Nanobody variants against a Rhodobacterales DUF982 domain-containing protein

Target, the DUF982 protein (possibly one domain of it): MSIVSRTDAMVECALELLLHDAGPKMDVVKILVNRWPEATGLQLMVALIGAANAIEQVYAVGSPARLDADRAIRRAVLLSLDLYALESRGISPARGRDLLAFWGEEASEAGSDSP

Starting nanobody: QVQLVESGGGLVQAGGSLRLSCAASGRTFSIRSMAWFRQAPGKEREFVAAVNVLGDTDYADSVKGRFTISRDNAKNTVFLQMNSLKPEDTAVYYCAALRGFLDSTDESDYGYWGQGTQVTVSS

A model of the two together, with the target as the first chain:
Amino acid sequence: MSIVSRTDAMVECALELLLHDAGPKMDVVKILVNRWPEATGLQLMVALIGAANAIEQVYAVGSPARLDADRAIRRAVLLSLDLYALESRGISPARGRDLLAFWGEEASEAGSDSP
Amino acid sequence: QVQLVESGGGLVQAGGSLRLSCAASGRTFSIRSMAWFRQAPGKEREFVAAVNVLGDTDYADSVKGRFTISRDNAKNTVFLQMNSLKPEDTAVYYCAALRGFLDSTDESDYGYWGQGTQVTVSS
Repeated sequence: MSIVSRTDAMVECALELLLHDAGPKMDVVKILVNRWPEATGLQLMVALIGAANAIEQVYAVGSPARLDADRAIRRAVLLSLDLYALESRGISPARGRDLLAFWGEEASEAGSDSP
Repeated sequence: QVQLVESGGGLVQAGGSLRLSCAASGRTFSIRSMAWFRQAPGKEREFVAAVNVLGDTDYADSVKGRFTISRDNAKNTVFLQMNSLKPEDTAVYYCAALRGFLDSTDESDYGYWGQGTQVTVSS
């Protein structure tokens, strides 16, 4: 068994970002997908939820760290909706690189609109 | 073609209030995350506030406690209530939107932009 797996590294990265770069403005998801573009949506969800859970095990309710954990869980909810959108397009499993392409997509419907 | 249309800008004295509105118009489709950015003359455009479909909000430190973003989920409309305005808030305010559910403070992630509305705060 590996002492450190990709998922464990992603959880530690998310945890550090939530605690030390802490601010609701930190886009922890974008940092994770840029570093691990091959990670699946499930691995990304585990990283966010795992980091939030680690904070919850250590910090008291009402502390600033618990607010960051709560925000990470809500970001995991939003991420799941973007992953669902990708899988509805036939991209399964959706990966970090697919999310990057999705978010950078030109704002068009039916492929005919231009900004 | 989707257009974001800002309204509510104008001239106001320091300490005053303004309410900006931004609505998507044109072809209908879901716009899930919306934000306000602003640009003062000679400065880079900066993040002001964002709101996602869950109602989570985020604010630049310079406006926290004075500005409130809100949205009408049924109409794809976002509002920016600006209270206790200061001359430093003088800028063109831009509405921006993403296609995805995850909001961002990074302007490069926003694919839809309004034309901007001028806010001028006199002392």

The site centres on a target helix bearing basic R74 and R75, hydrophobic L78, L79 and L81, and acidic D82, with target K25, K30 and W103 nearby. The binder meets it through its CDR2 and CDR3 loops. Numbering is sequential along each chain, not by an antibody scheme.

All structures are modelled, and their effects on binding are computed rather than measured. Each variant is made from and compared with the reference, the best design so far.

1. Q: Binder Y59 in CDR2 has no stable target contact. What does Y59L do? A: It is predicted to be tolerated, and the reference stays. Leucine also makes no lasting contact, which probably explains the tie, although binder T105 leaves target K25.

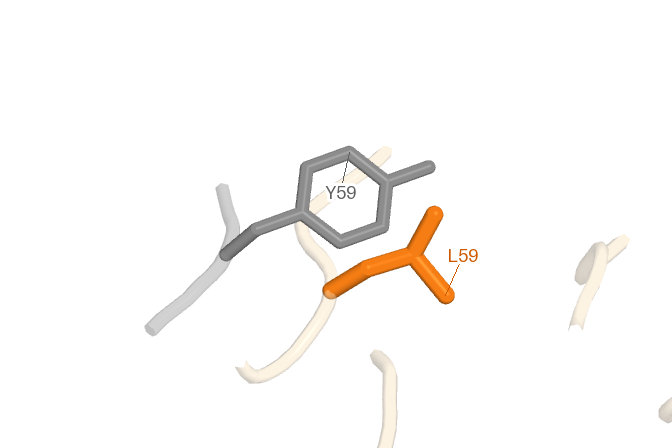
Y59L, with the old side chain gray and the new orange; target residues, blue in close-ups, are too distant to appear here. Throughout, dashed lines are the polar contacts of just the one model drawn; the description keeps to bonds found in a majority of the models.

2. Q: Binder G100 in CDR3 grazes target D82 and F102. How does G100E fare? A: It is predicted to weaken binding and is dropped. No reliable bound arrangement emerges. A side chain may crowd this spot or restrict a backbone that needs glycine's flexibility.

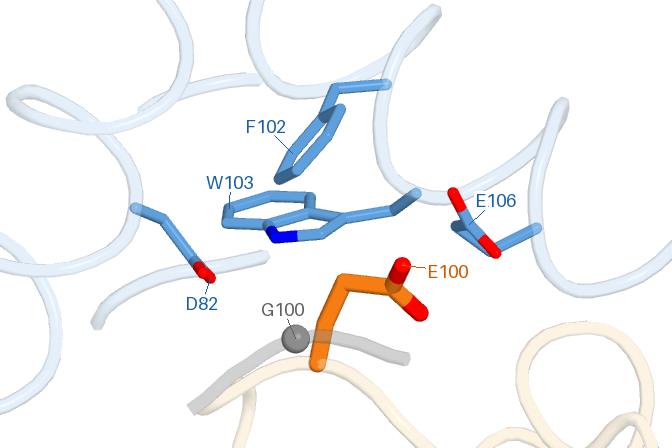
G100E beside target D82, F102, W103 and E106.

3. Q: Binder D56 in CDR2 forms a salt bridge with target R74, and binder T105 in CDR3 rests against target K25. What follows from D56Y+T105I? A: The variant ranks worse. Its placement is uncertain; losing the charge pair is a plausible cause, but the changes are not separated.

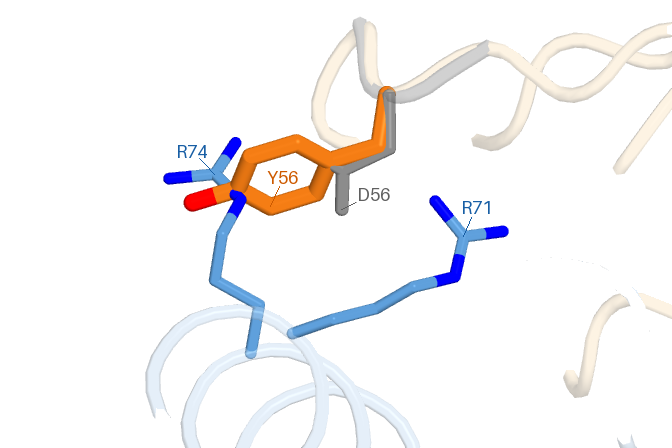
D56Y overlaid on the reference pose, near target R71 and R74.

4. Q: Binder D56 pairs with target R74, while binder Y112 in CDR3 touches target A107. What about D56R+Y112R? A: The pair is predicted to be damaging, with no dependable geometry. Arginine at 56 could repel target R74, though losing the tyrosine may also matter.

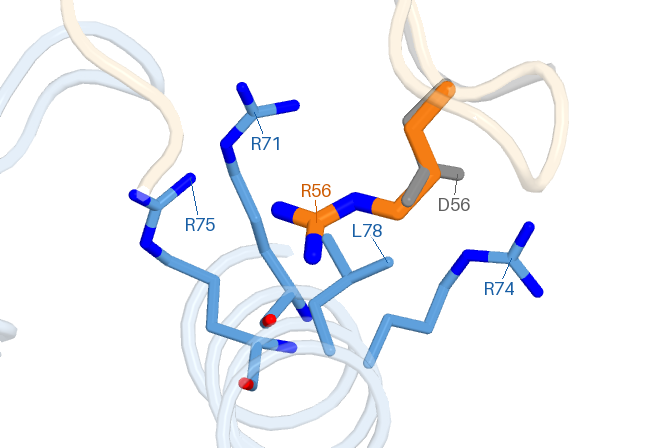
D56R overlaid on the reference pose, with target R71, R74, R75 and L78.

5. Q: Binder T28 in CDR1 has no regular partner, D103 in CDR3 holds target R75 by a salt bridge and a backbone hydrogen bond, and binder T105 meets target K25. How does T28V+D103I+T105E compare? A: It ranks worse. The complex is too uncertain to read, so no single change can be blamed.

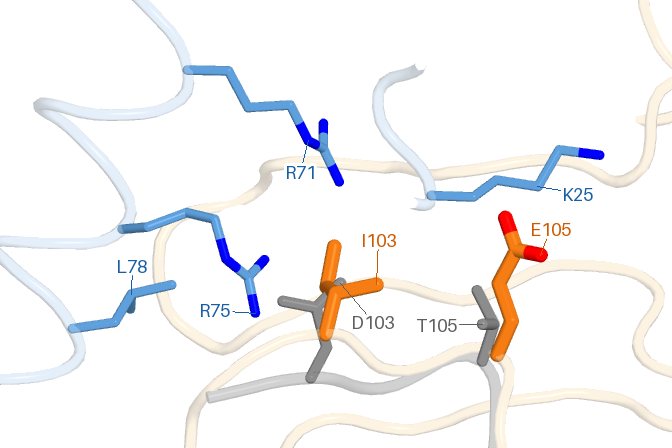
D103I+T105E on the reference pose, with target K25, R71, R75 and L78.

6. Q: Binder V53 in CDR2 brushes target L78, and binder D56 and D103 pair with target R74 and R75. What does V53I+D56G+D103R do? A: It is predicted to weaken binding, and the starting design remains the reference. The new contacts are unresolved, but removing two acids and adding a positive charge probably suits this basic patch poorly.

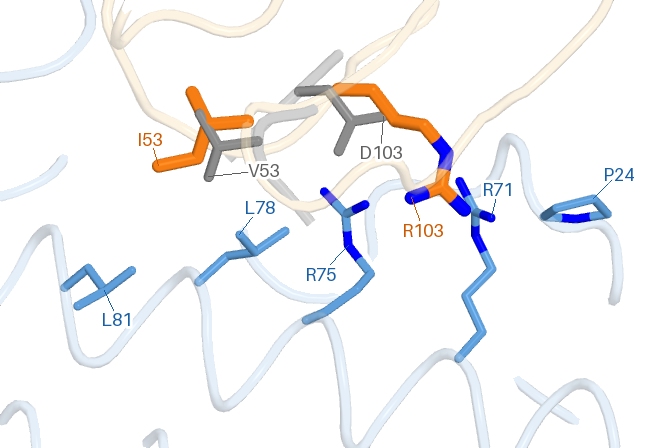
V53I+D103R on the reference pose, with target R71, R75, L78 and L81.

7. Q: Binder D58 in CDR2 and T105 both lie against target K25, while binder S104 in CDR3 has no steady partner. Does D58Q+S104N+T105Y matter? A: It ranks about the same and is not kept. Binder Q58 disengages, N104 skims target K30, and binder Y105 meets target P24. Binder D106 gains a salt bridge to target K30, so gains may offset losses.

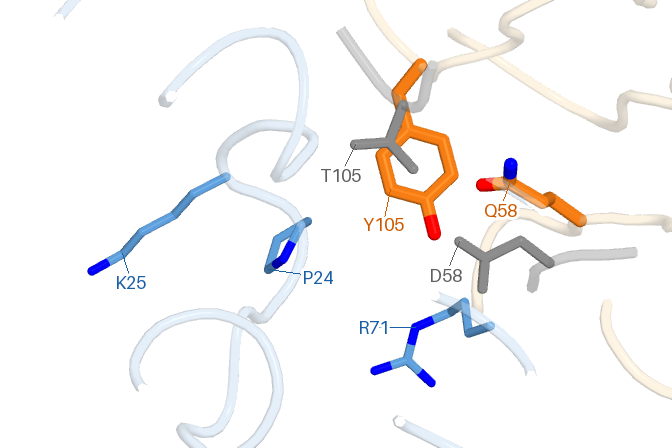
D58Q+T105Y near target P24, K25 and R71.

8. Q: Binder L102 in CDR3 nestles among target V29, R75, L78, L79 and W103, with a backbone hydrogen bond to target D82. What happens with L102N? A: It is predicted to be tolerated, leaving the reference unchanged. Asparagine retains the D82 bond and W103 contact. The binder shifts, bringing its A50, D58 and D103 against target M26, which may compensate for the lost hydrophobic packing.

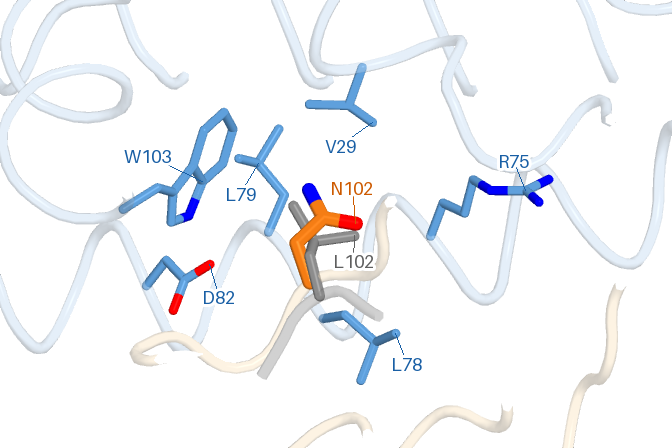
L102N among target V29, R75, L78, L79, D82 and W103.

9. Q: Binder L54 in CDR2 leans on target V77 and L78. What does shortening it by L54V do? A: It is predicted to strengthen binding and becomes the reference. Valine meets target R74 as the binder repositions. Binder R32 gains a salt bridge to target D113, and binder F47 and D103 reach target M26, while some CDR3 contacts lapse. The benefit may come from this rearrangement more than from valine itself.

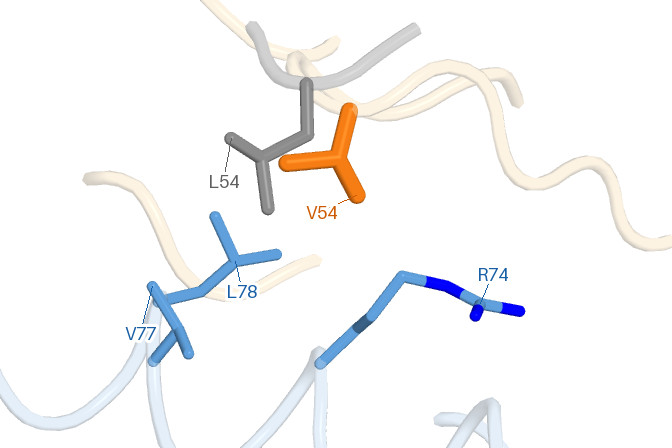
L54V beside target R74, V77 and L78.

10. Q: Binder S30 in CDR1 makes no sustained contact. How does S30I fare? A: It ranks worse. Isoleucine finds no partner either, and the bridge from binder R32 to target D113 disappears, suggesting that the bulkier residue disturbs its loop.

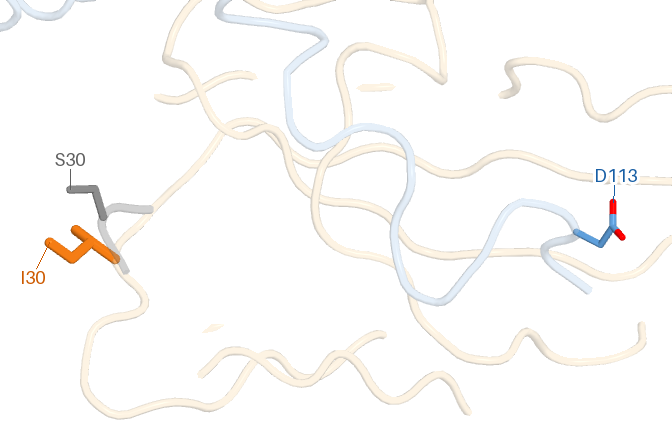
S30I with target D113.

11. Q: Binder R27 in CDR1 has no stable contact; binder D109 in CDR3 bridges to target K30 and lies against target W103. What does R27G+D109G do? A: It is predicted to be strongly damaging, and no trustworthy complex results. Lost contacts or looser loops could be responsible, but neither change is isolated.

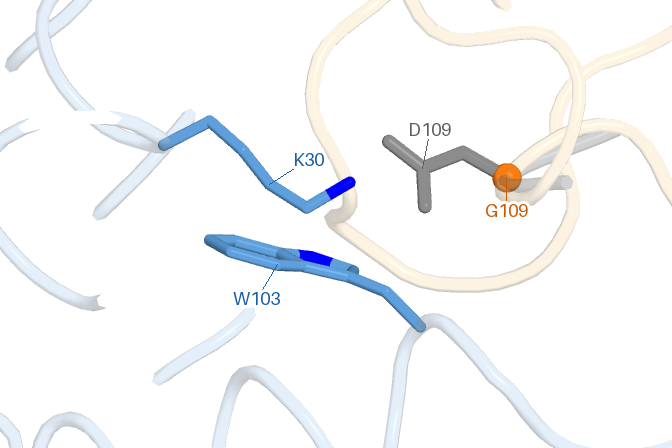
D109G overlaid on the reference pose, with target K30 and W103.

12. Q: Binder I31 in CDR1 lacks a steady partner. In CDR3, F101 touches target L81 and makes a backbone hydrogen bond to target D82, while binder S108 grazes target K30 and W103. What about I31R+F101Y+S108K? A: The set is predicted to be advantageous and is carried forward. Y101 keeps the old contacts and adds target L78, binder R31 remains unengaged, and K108 only skims target W103 and G104. Broader ring packing may help, though the credit cannot be divided.

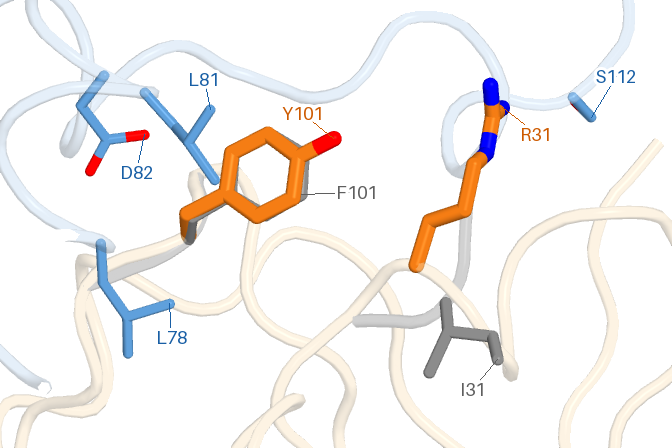
I31R+F101Y with target L78, L81, D82 and S112.

13. Q: Binder R99 in CDR3 lies along target W103, G104 and E105, hydrogen bonding to that stretch's backbone. Binder D109 still contacts target K30 and W103. How does R99I+D109G compare? A: It ranks far worse, without a well-defined placement. Isoleucine cannot supply arginine's side-chain hydrogen bonds, a possible cause alongside the lost acid.

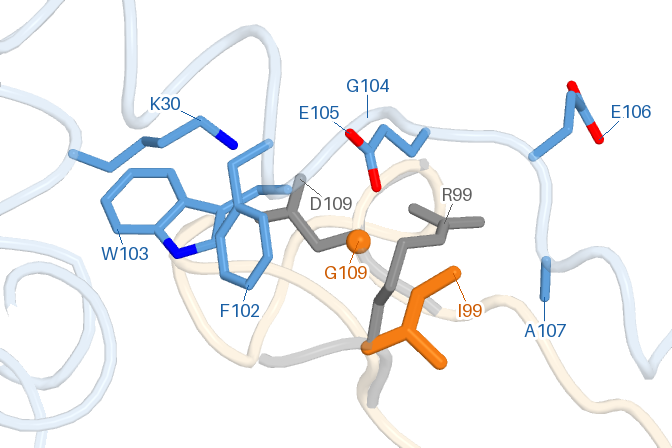
R99I+D109G on the reference pose, with target K30 and F102 through A107.

14. Q: Binder L98, near the start of CDR3, has no persistent target contact. What does L98T do? A: It is predicted to strengthen binding and joins the reference. Threonine makes no steady contact either, so the contacts do not explain the gain.

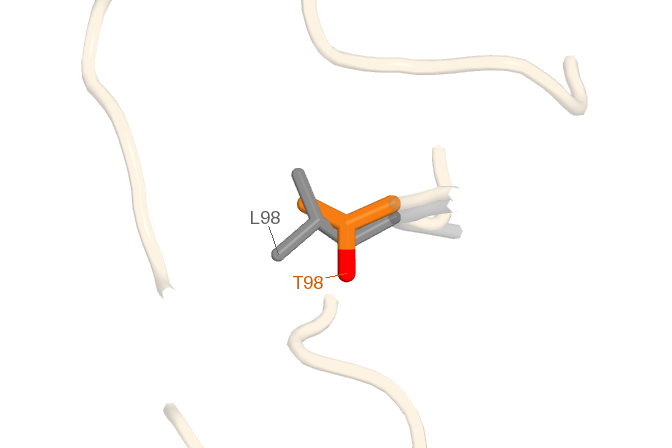
L98T, with no target residue near enough to draw.

15. Q: Binder D56 now sits against target R71 and R74, forming a salt bridge with the latter. What follows from D56T? A: It is predicted to weaken binding greatly. Threonine scarcely reaches R74, and binder V53, V54 and T57 lose contacts with target L78, R74 and R71, respectively. This lone change suggests that the acid anchors CDR2, consistent with variants 3, 4 and 6.

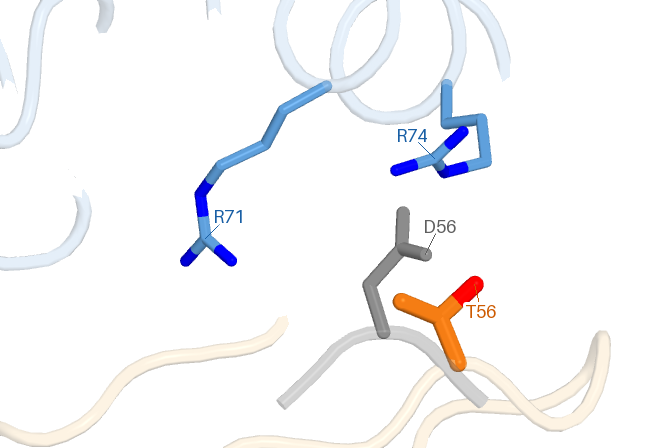
D56T beside target R71 and R74.

16. Q: Binder V54 touches target R74, and binder Y101 contacts target L78, L81 and D82. What does the reversal V54L+Y101F do? A: It ranks about level, so the reference stays. F101 keeps tyrosine's contacts, and L54 meets target R74 and L78, with a backbone hydrogen bond to R74. Binder V53 and T105 lose target L78 and P24. Neither valine nor the tyrosine hydroxyl seems essential here, unless their effects cancel.

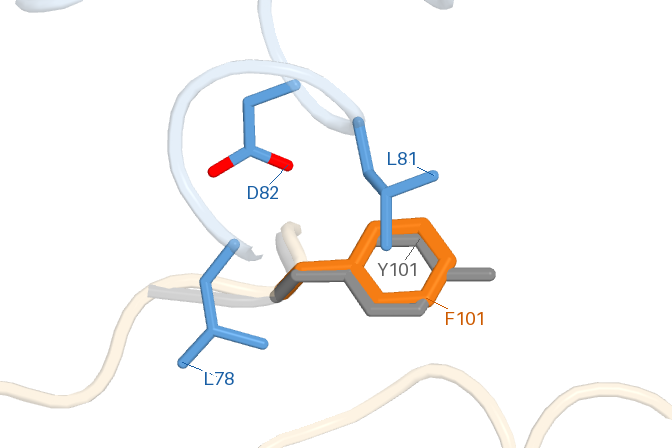
Y101F beside target L78, L81 and D82.

17. Q: Binder D109 pairs with target K30 and rests on target W103. What does D109G do alone? A: It is predicted to be tolerated, but is not adopted. Glycine hardly reaches either partner, while binder R99 gains contact with target E106. This points toward R27G and R99I in variants 11 and 13, although the reference has since changed and the paired changes may interact.

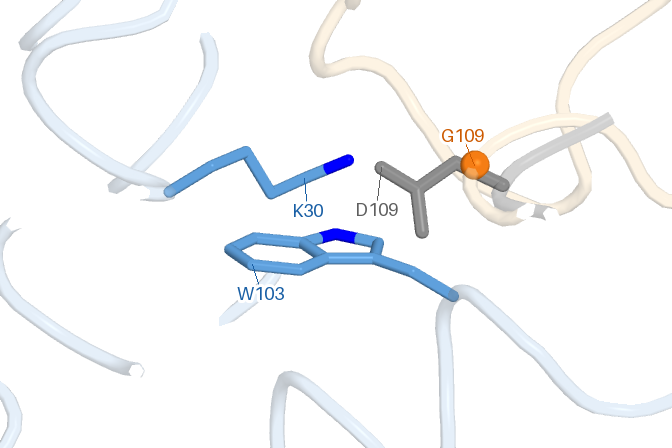
D109G near target K30 and W103.

18. Q: Binder Y101 contacts target L78, L81 and D82; binder D103 touches target M26 and bridges to target R75. How does Y101H+D103N fare? A: It ranks better and becomes the reference. Histidine keeps the packing and backbone bond and adds a hydrogen bond to target D82, while binder N103 only brushes target M26 and R71. Binder L102 regains target L78 and L79, though binder V53 and V54 lose packing and D58 loses a bridge to target R75. A closer CDR3 fit may outweigh those losses, but either change could be responsible.

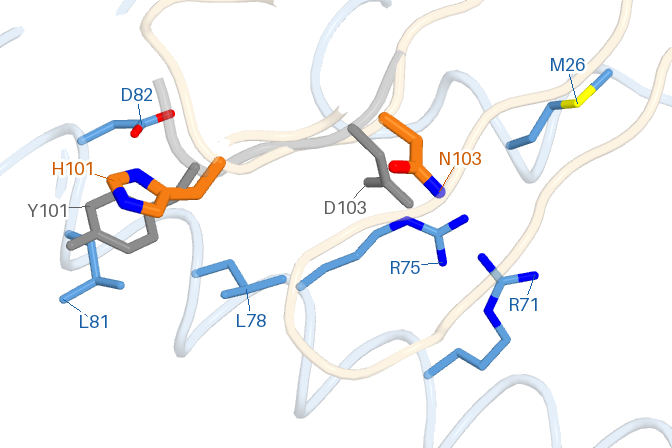
Y101H+D103N with target M26, R71, R75, L78, L81 and D82.

19. Q: Binder G100 lightly touches target D82, F102 and W103. What does G100Y do? A: It is predicted to be severely damaging and is dropped. No credible bound arrangement emerges. Since glutamate also ranks worse, limited room or a need for glycine's backbone freedom seems likelier than charge alone.

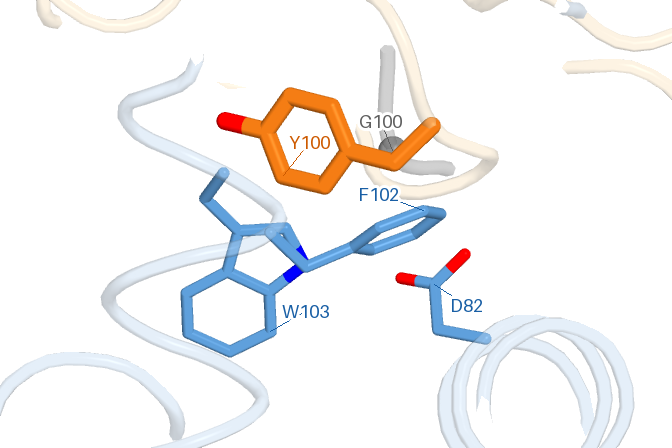
G100Y beside target D82, F102 and W103.

The best design is variant 18, which carries I31R+L54V+L98T+F101H+D103N+S108K, has a confidently modelled interface and ranks far better than the start.

Final sequence: QVQLVESGGGLVQAGGSLRLSCAASGRTFSRRSMAWFRQAPGKEREFVAAVNVVGDTDYADSVKGRFTISRDNAKNTVFLQMNSLKPEDTAVYYCAATRGHLNSTDEKDYGYWGQGTQVTVSS

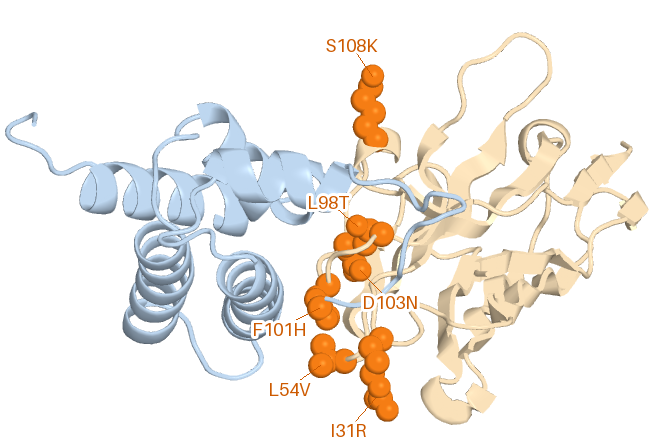
The final complex, with the target pale blue, the binder pale orange and side chains differing from the start as orange spheres.

The predictions favor an acid at binder position 56, facing target R71 and R74 and supported in the final model by binder T57 and D58. In CDR3 they favor glycine at 100 and a ring at 101 against target L78 and L81. Histidine there also hydrogen bonds to target D82 and ranks best, in combination with binder N103. Binder R99, beside target F102 and E105, is probably worth keeping, as is binder T98, though its benefit is unexplained.

There is more latitude at binder 102, where leucine covers a hydrophobic patch but asparagine is tolerated, and at binder 109, whose bridge to target K30 appears dispensable. Valine's advantage at binder 54 may depend on context. The predictions disfavor removing the acid at 56, adding a large side chain at 100 and placing isoleucine at 30, and they warn against combining D109G with either R27G or R99I.